Researcher: The surface our binder covers is a patchwork of strands, loops and the end of a helix, with hydrophobic side chains set among acidic ones. It belongs to an alpha/beta hydrolase from Pedobacter, possibly a single domain of it, and the binder is an antibody Fv.

The target sequence is: MKAFYYDIEPYKIEASGMSLTVLPMEDGTYRVCHFGNVVADLYPEITAAGIYWNGFGQLPLWFAEEIGQQIYACEI

The starting design is: VH: QVQLVQSGAELKKPGSSVKVSCKASGYTSTDYYINWVKQAPGQGLEWIGRIDTKDGETHYNQDFKDKATLTVDKSTNTAYMELSSLRSEDTAVYYCARQLLHALIDWGQGTLVTVSS VL: DIQMTQSPSTLSASVGDRVTITCKASENIIFRFSWYQQKPGKAPKLLIYGASKLHTGVPSRFSGSGSGTDFTLTISSLQPDDFATYYCGQILKKRATFGQGTKVEVK

Predicted starting complex, target first:
């Protein structure tokens, strides 16, 4: 039996000294957690200028962008 | 806004090589991959490989690993694909395409490479 | 490698019809999925990315749905400009694959 494990499993990223867990969701969002608490449900929008990471909620934009860059690196 | 302009059609003999260029115009600040795609006459799309425009890292379809060589010239924003040891089954239109995330968002106009005896 | 299987291979339709094209991935890719349109003699164009997100400039009559392994492209009311070949595609783990294509032609 061949079992394929893909990027559907949670993975870890490092951003500004924090270890965060990322769960790709079926609706196209990336759920970002710190110690089991949801920090944001980020989703990418592809624009002419590149990728805009939306859904950052209460996060500062610079931090959401940093997290987005780490997610991007894992996903490509 | 980004445009990919490919070099012109090539007529080649079996056993020779060809180098197709793909020049990006329009500014972008986001890292991306240039992918190369083959479409033989009347056929679908077949992925060849990709190159990271930032550091030149490559990934190849195994079927093309000994056929295609991908390079990039950052100073001219130009990606290249070289096909070696050309055979008649290499006759196809070859596209370059810019990848962001999981999509090929911009495509070049295509380069017809014809290999004939 | 992940195989992408489109159906149908060819679809005959009239202007105004609702058109549905399906694509099945051999492995779970969640939303890492795109639809492309290609007209004869032209390069492919991106229609849908992230399984359901409409690319800039694509008419709203196009929509994408699905997640995991089963994906659908819908054209709600076919227009003359929509007669073309459609490809699904995925990019996962440094590899890309395409479906075999679906030609939408005039009935």
């Amino acid at each position: 039996m061949k079992a394929f494990y893909y990027d559907i499993e949670p993975y870890k990223i490092e951003a500004s000294g924090m270890s965060l867990t990322v769960l790709p969701m079926e609706d196209g969002t990336y759920r970002v957690c710190h110690f089991g608490n949801v920090v944001a449900d980020l989703y990418p929008e592809i624009t002419a200028a590149g990728i805009y990471w939306n859904g950052f909620g209460q996060l500062p934009l610079w931090f959401a962008e940093e997290i987005g860059q780490q997610i991007y690196a894992c996903e490509i | 806004q980004v445009q990919l302009v490919q070099s012109g059609a090539e007529l080649k003999k079996p056993g020779s090589s060809v180098k197709v260029s793909c020049k990006a115009s329009g500014y972008t600040s986001t890292d991306y991959y240039i992918n190369w795609v083959k479409q033989a006459p009347g056929q679908g799309l077949e992925w060849i490989g990709r190159i990271d425009t930032k550091d030149g890292e490559t990934h190849y379809n195994q079927d093309f690993k000994d056929k295609a060589t991908l390079t990039v010239d950052k100073s001219t924003n130009t990606a290249y694909m070289e096909l070696s040891s050309l055979r008649s089954e290499d006759t196809a239109v070859y596209y370059c395409a810019r990848q962001l995330l999981h999509a090929l968002i911009d495509w070049g106009q295509g380069t017809l490479v014809t290999v004939s005896s | 490698d992940i195989q992408m299987t489109q159906s149908p291979s060819t679809l005959s339709a009239s202007v105004g019809d609702r058109v549905t094209i399906t694509c099945k991935a051999s492995e779970n890719i969640i939303f890492r999925f795109s639809w492309y349109q290609q007209k004869p003699g032209k390069a492919p164009k991106l229609l849908i990315y992230g399984a359901s997100k409409l690319h800039t400039g694509v008419p709203s009559r196009f929509s994408g749905s699905g997640s995991g392994t089963d994906f659908t492209l819908t054209i709600s009311s076919l227009q003359p400009d929509d007669f073309a070949t459609y490809y699904c595609g995925q990019i996962l783990k440094k590899r890309a694959t395409f479906g075999q294509g679906t030609k939408v032609e005039v009935k």

Modeller: The structures and binding effects we discuss are all computed, and none is measured. HC and LC mark the binder's heavy and light chains, numbered sequentially along each, and untagged residues are the target's. Each round is compared with the reference, the best design so far.

Researcher: Is HC D31N a gain or a loss for binding, in your view?

Modeller: Seemingly neither; the prediction is a wash. This CDR-H1 residue hydrogen-bonds to Y72 through its backbone, which asparagine does just as aspartate does. The charge appears to matter little, and the reference stays.

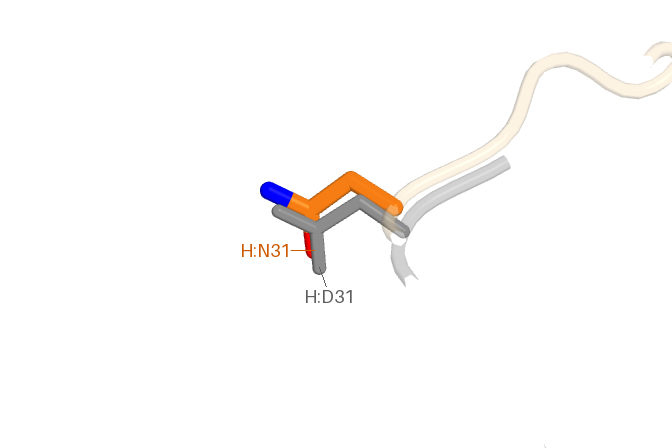
HC D31N has no target residue near enough to draw; close-ups show the old side chain in gray, the new in orange and target residues in blue. In every panel, a dashed line is a polar contact in that particular model; a bond that most other predictions lack is treated as absent in the text.

Researcher: Tell me whether LC I30Y affects binding.

Modeller: It doesn't appear to in the prediction. In CDR-L1, the isoleucine rests against I8 and E26, and tyrosine adds P24 and M25. But neighbouring LC F31 loses P24, so the bulky ring may be trading one contact for another. The isoleucine remains.

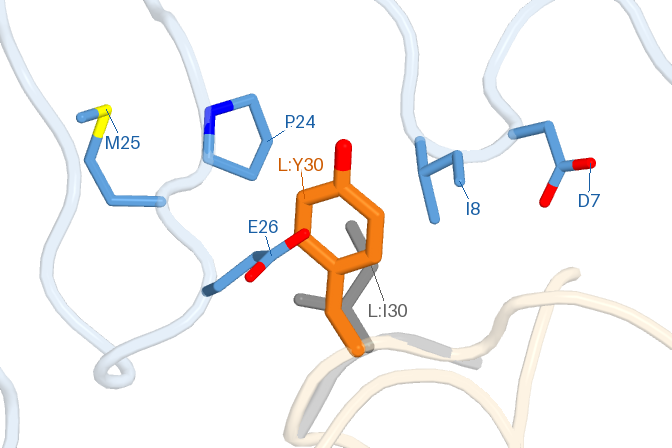
LC I30Y is shown with target D7, I8, P24, M25 and E26.

Researcher: What does LC R32Y do to affinity?

Modeller: It reduces the predicted affinity. The CDR-L1 arginine forms a salt bridge with E75 on the target's helix, which neutral tyrosine cannot do. That is a plausible cause, though the variant has no reliable pose to inspect. The reference keeps arginine.

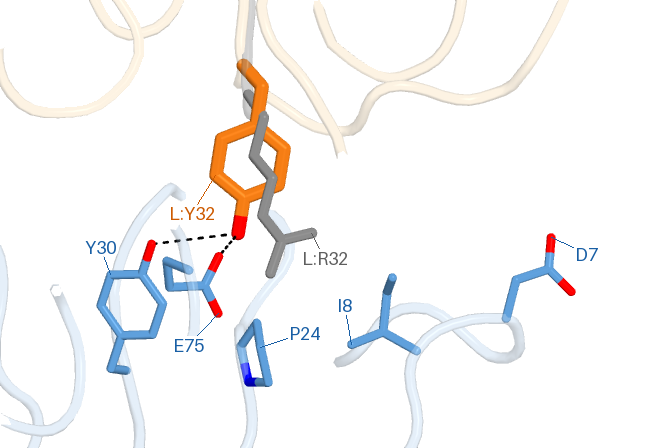
LC R32Y is shown with target I8, P24, Y30 and E75.

Researcher: Would LC L92V+K93P hurt the binder's grip?

Modeller: Yes, it is expected to weaken binding. In CDR-L3, the leucine lies against Y6, while valine only grazes E75 and I76. Proline meets those two residues, where lysine had no lasting contact. HC L101 gains W53, but HC R50 loses its hydrogen bond to the I76 backbone. The losses seem to outweigh the gains, though I can't separate the mutations. Neither is kept.

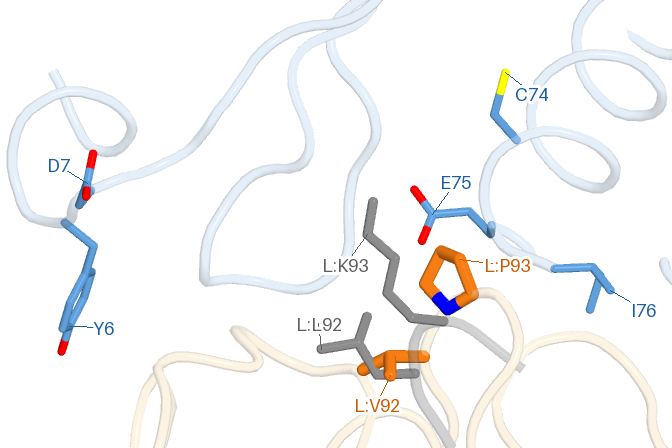
LC L92V+K93P is shown with target Y6, D7, C74, E75 and I76.

Researcher: Would LC H55F strengthen the grip?

Modeller: Yes, modelled binding strengthens. The CDR-L2 histidine makes no consistent contact, whereas phenylalanine settles against I46. HC L100, HC I105 and LC Y49 already surround that isoleucine, so a nonpolar ring probably helps bury it. LC H55F joins the reference.

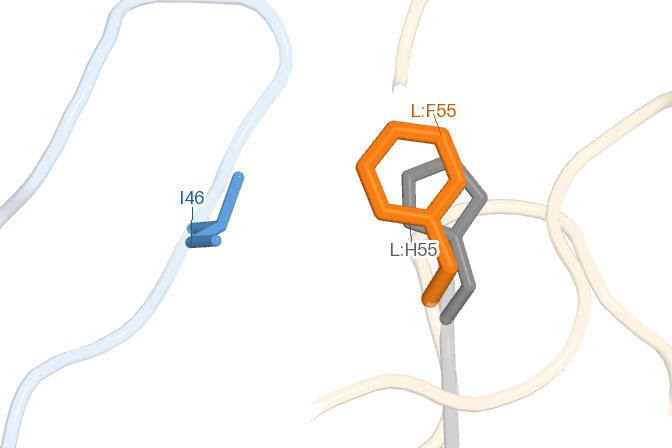
LC H55F is shown with target I46.

Researcher: What outcome would you anticipate from LC F31I+Y49L?

Modeller: A steep decline in predicted binding. The CDR-L1 phenylalanine spreads across P24, M25, G28 and Y30, but isoleucine reaches only D27 and G28. At framework position LC 49, leucine still touches I46 but lacks the tyrosine's hydrogen bond to its backbone. Either loss could matter, and both mutations are dropped.

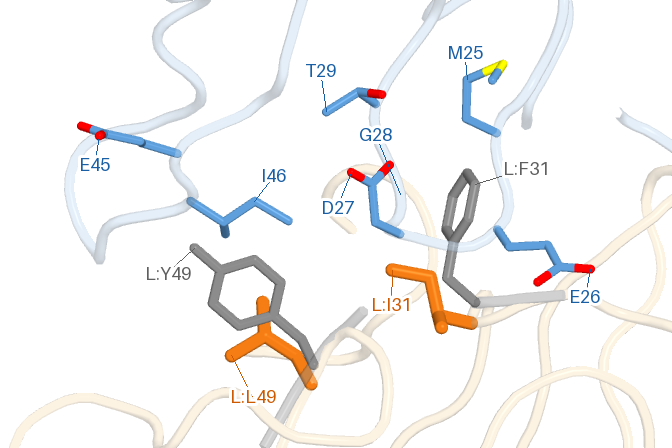
LC F31I+Y49L is shown with target M25, E26, D27, G28, E45 and I46.

Researcher: Is LC F31G a gain or a loss?

Modeller: A loss, by the prediction. Glycine has no side chain to cover the patch from P24 to Y30, and merely brushes E26. LC N28 gains a hydrogen bond to E26 and LC F55 reaches T47, while LC S67 loses its bond to the E26 backbone. Those shifts apparently cannot replace the ring, so phenylalanine stays.

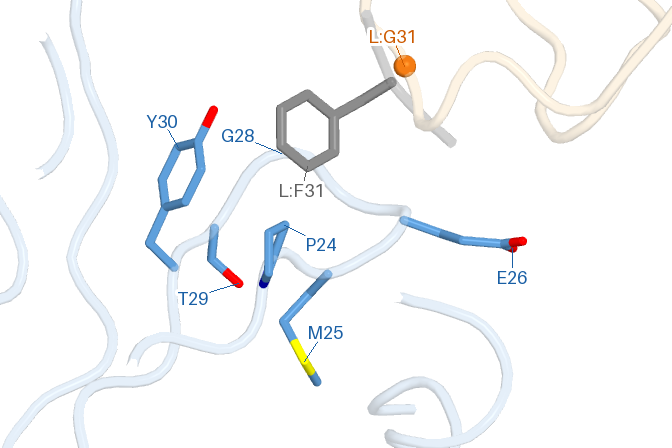
LC F31G is shown with target P24, M25, E26, G28 and Y30.

Researcher: Does LC Y49F affect how the binder holds the target?

Modeller: It seems to: computed binding weakens. Only the hydroxyl is removed, and the ring still sits against I46, but the hydrogen bond to the I46 backbone goes. That is good reason to think the bond itself contributes. The reference retains tyrosine.

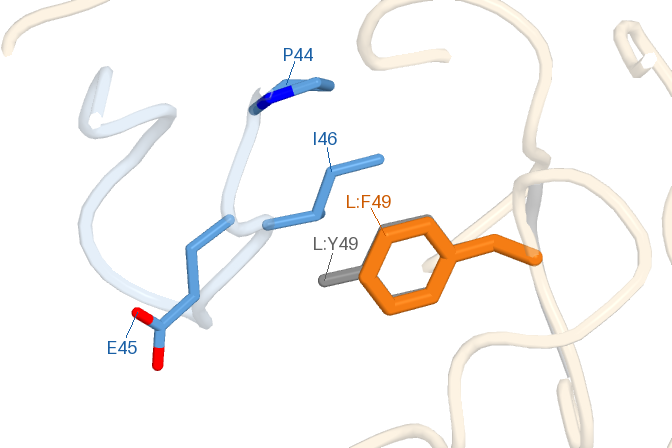
LC Y49F is shown with target P44, E45 and I46.

Researcher: What does HC T30V + LC F55R do to affinity?

Modeller: It lowers it in the model. In CDR-H1, valine keeps the threonine's contact with Y72 and adds G50. The arginine, however, gives up the phenylalanine's contact with I46, and HC L100 loses I46 too. I suspect the charged side chain disrupts that hydrophobic cluster, but the pair can't prove it. Neither carries forward.

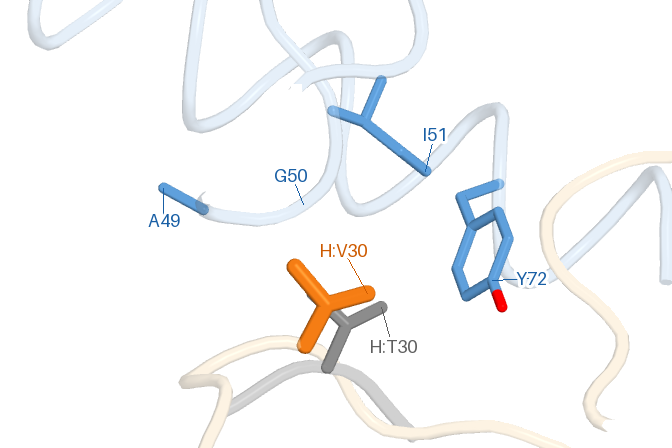
HC T30V is shown with target A49, G50, I51 and Y72.

Researcher: Would HC L101Q + LC T56A hurt the grip?

Modeller: Yes, predicted binding falls sharply, and no dependable pose emerges. In the reference, the CDR-H3 leucine nestles among P44, Y72 and E75, while the CDR-L2 threonine hardly reaches I46. A polar amide in the leucine's largely nonpolar site is the likelier problem, although that is inference. Both are discarded.

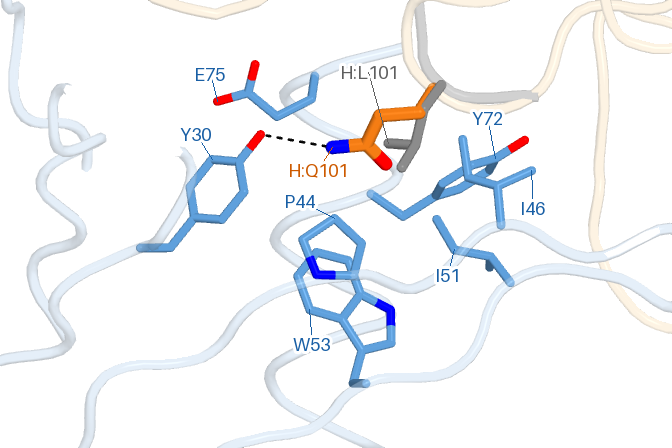
HC L101Q is shown with target P44, I46, I51, Y72 and E75.

Researcher: Would LC Y49K strengthen binding?

Modeller: No, it greatly weakens the modelled grip. Lysine touches I46 but loses the backbone hydrogen bond, as phenylalanine and leucine do. It also brings a charge beside a hydrophobic residue, which may explain the larger drop. HC S29 gains a backbone hydrogen bond with A49, and HC T30 touches I51 and bonds to its backbone, without making up the difference. The reference is unchanged.

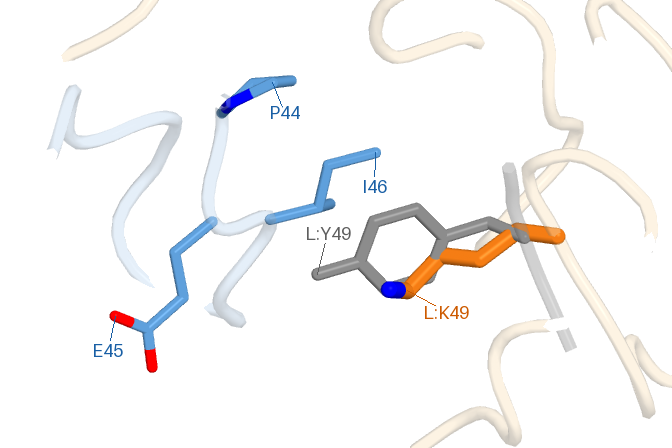
LC Y49K is shown with target P44, E45 and I46.

Researcher: What would you anticipate from HC I105A + LC R32Y?

Modeller: A large predicted decline, with no trustworthy pose. Alanine shortens a CDR-H3 side chain that leans on I46, and tyrosine removes the charge that pairs with E75. LC R32Y alone costs less against the earlier reference, which suggests that trimming HC I105 adds to the damage. We keep neither.

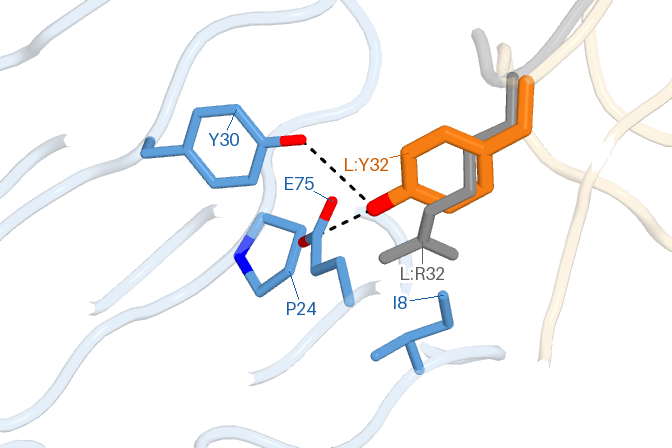
LC R32Y is shown with target I8, P24, Y30 and E75.

Researcher: Is HC Y32V + LC R32K a gain or a loss?

Modeller: Seemingly a loss, as computed. Lysine preserves the salt bridge with E75, and LC F55 picks up T47. In CDR-H1, valine loses only the tyrosine's faint contact with Y72. The contacts don't explain this well. Arginine's broader charged group may fit better, or the tyrosine may support its loop. Both original residues stay.

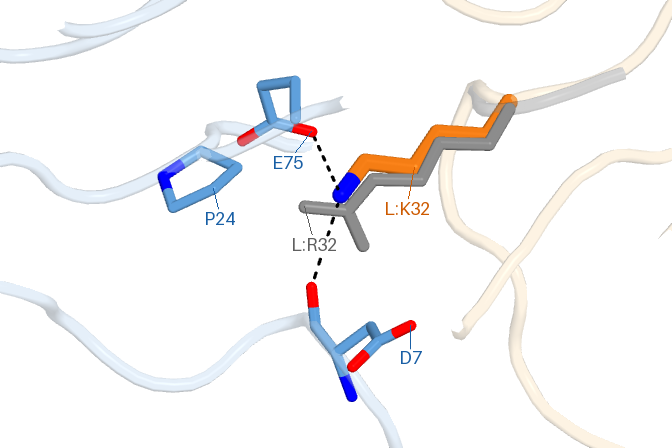
LC R32K is shown with target D7, P24 and E75.

Researcher: Tell me whether LC F31I alone affects binding.

Modeller: It seems to: predicted binding weakens. Isoleucine holds on to G28 but loses P24, M25 and Y30. Being hydrophobic is apparently not enough where a broad, flat ring fits. The drop is smaller than for LC F31I+Y49L, implying that LC Y49L has its own cost there. The reference stands.

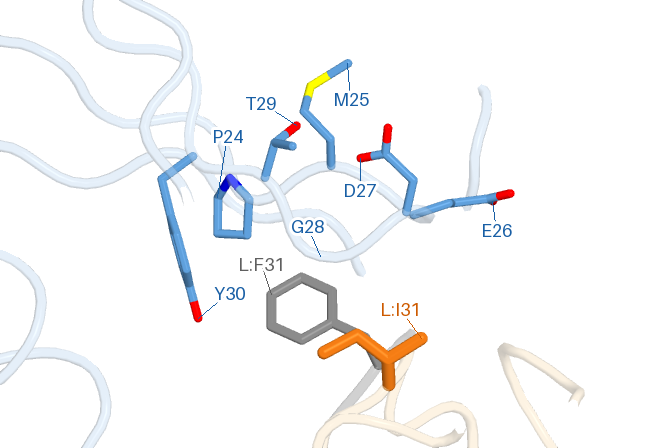
LC F31I is shown with target P24, M25, D27, G28 and Y30.

Researcher: What does LC I30L do to affinity?

Modeller: It raises the computed affinity. In the current reference the isoleucine touches only I8, while leucine reaches I8, P24 and E26. Leucine branches farther from the backbone, which may let it fill this space. Unlike tyrosine, it does so without costing LC F31 its contact with P24. LC I30L enters the reference.

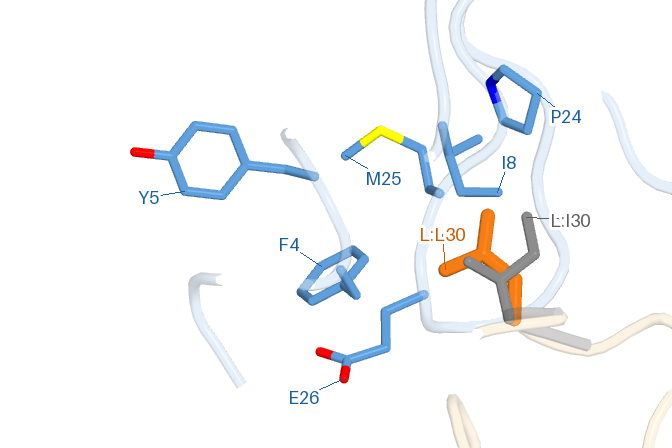
LC I30L is shown with target I8, P24, M25 and E26.

Researcher: Would LC K53R+K93R hurt the grip?

Modeller: No, it is predicted to improve it. In CDR-L2, LC 53 swaps a hydrogen bond to the P44 backbone for packing against Y43. In CDR-L3, LC 93 goes from no stable contact to a salt bridge with D7. Arginine's long side chain and flat charged tip suit both aromatic and acidic partners, but I can't divide the credit. Both carry forward.

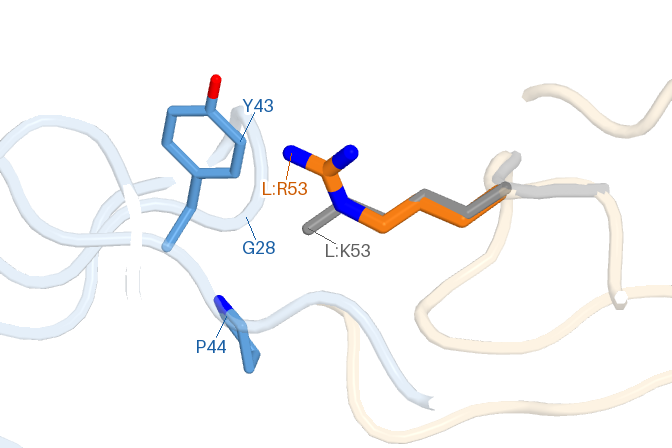
LC K53R is shown with target G28, Y43 and P44.

Researcher: Which design comes out best overall?

Modeller: The one carrying LC I30L+K53R+H55F+K93R, with the heavy chain unchanged. Its predicted binding is far better than the starting design's, and its interface is modelled with confidence.

The final design is: VH: QVQLVQSGAELKKPGSSVKVSCKASGYTSTDYYINWVKQAPGQGLEWIGRIDTKDGETHYNQDFKDKATLTVDKSTNTAYMELSSLRSEDTAVYYCARQLLHALIDWGQGTLVTVSS VL: DIQMTQSPSTLSASVGDRVTITCKASENILFRFSWYQQKPGKAPKLLIYGASRLFTGVPSRFSGSGSGTDFTLTISSLQPDDFATYYCGQILRKRATFGQGTKVEVK

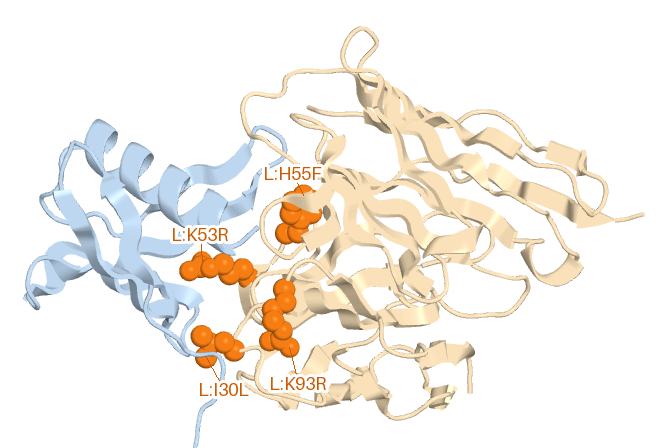
The whole final complex has the target in pale blue, the binder in pale orange and the side chains that differ from the start as orange spheres.

Researcher: So what does this target want from a binder?

Modeller: The predictions favor hydrophobic cover around I46, from HC L100, HC L101, HC I105 and LC F55, with a tyrosine at LC 49 to bond to the I46 backbone. HC L101 also spans P44, I51 and Y72. Over the patch from P24 to Y30, they favor a broad aromatic at LC 31, beside a leucine at LC 30 that also reaches I8.

They favor arginine at LC 32 facing E75 and, on evidence from the pair together, at LC 53 against Y43 and LC 93 against D7. The best design also keeps hydrogen bonds from HC H102 to E75 and HC R50 to the I76 backbone.

They argue against shrinking LC F31, removing the LC Y49 hydroxyl or losing the charge at LC 32. Less certainly, they discourage shortening HC I105 or putting polar or charged side chains at HC 101 or LC 55. Extra contacts alone are a poor guide, since they can come at the expense of existing ones.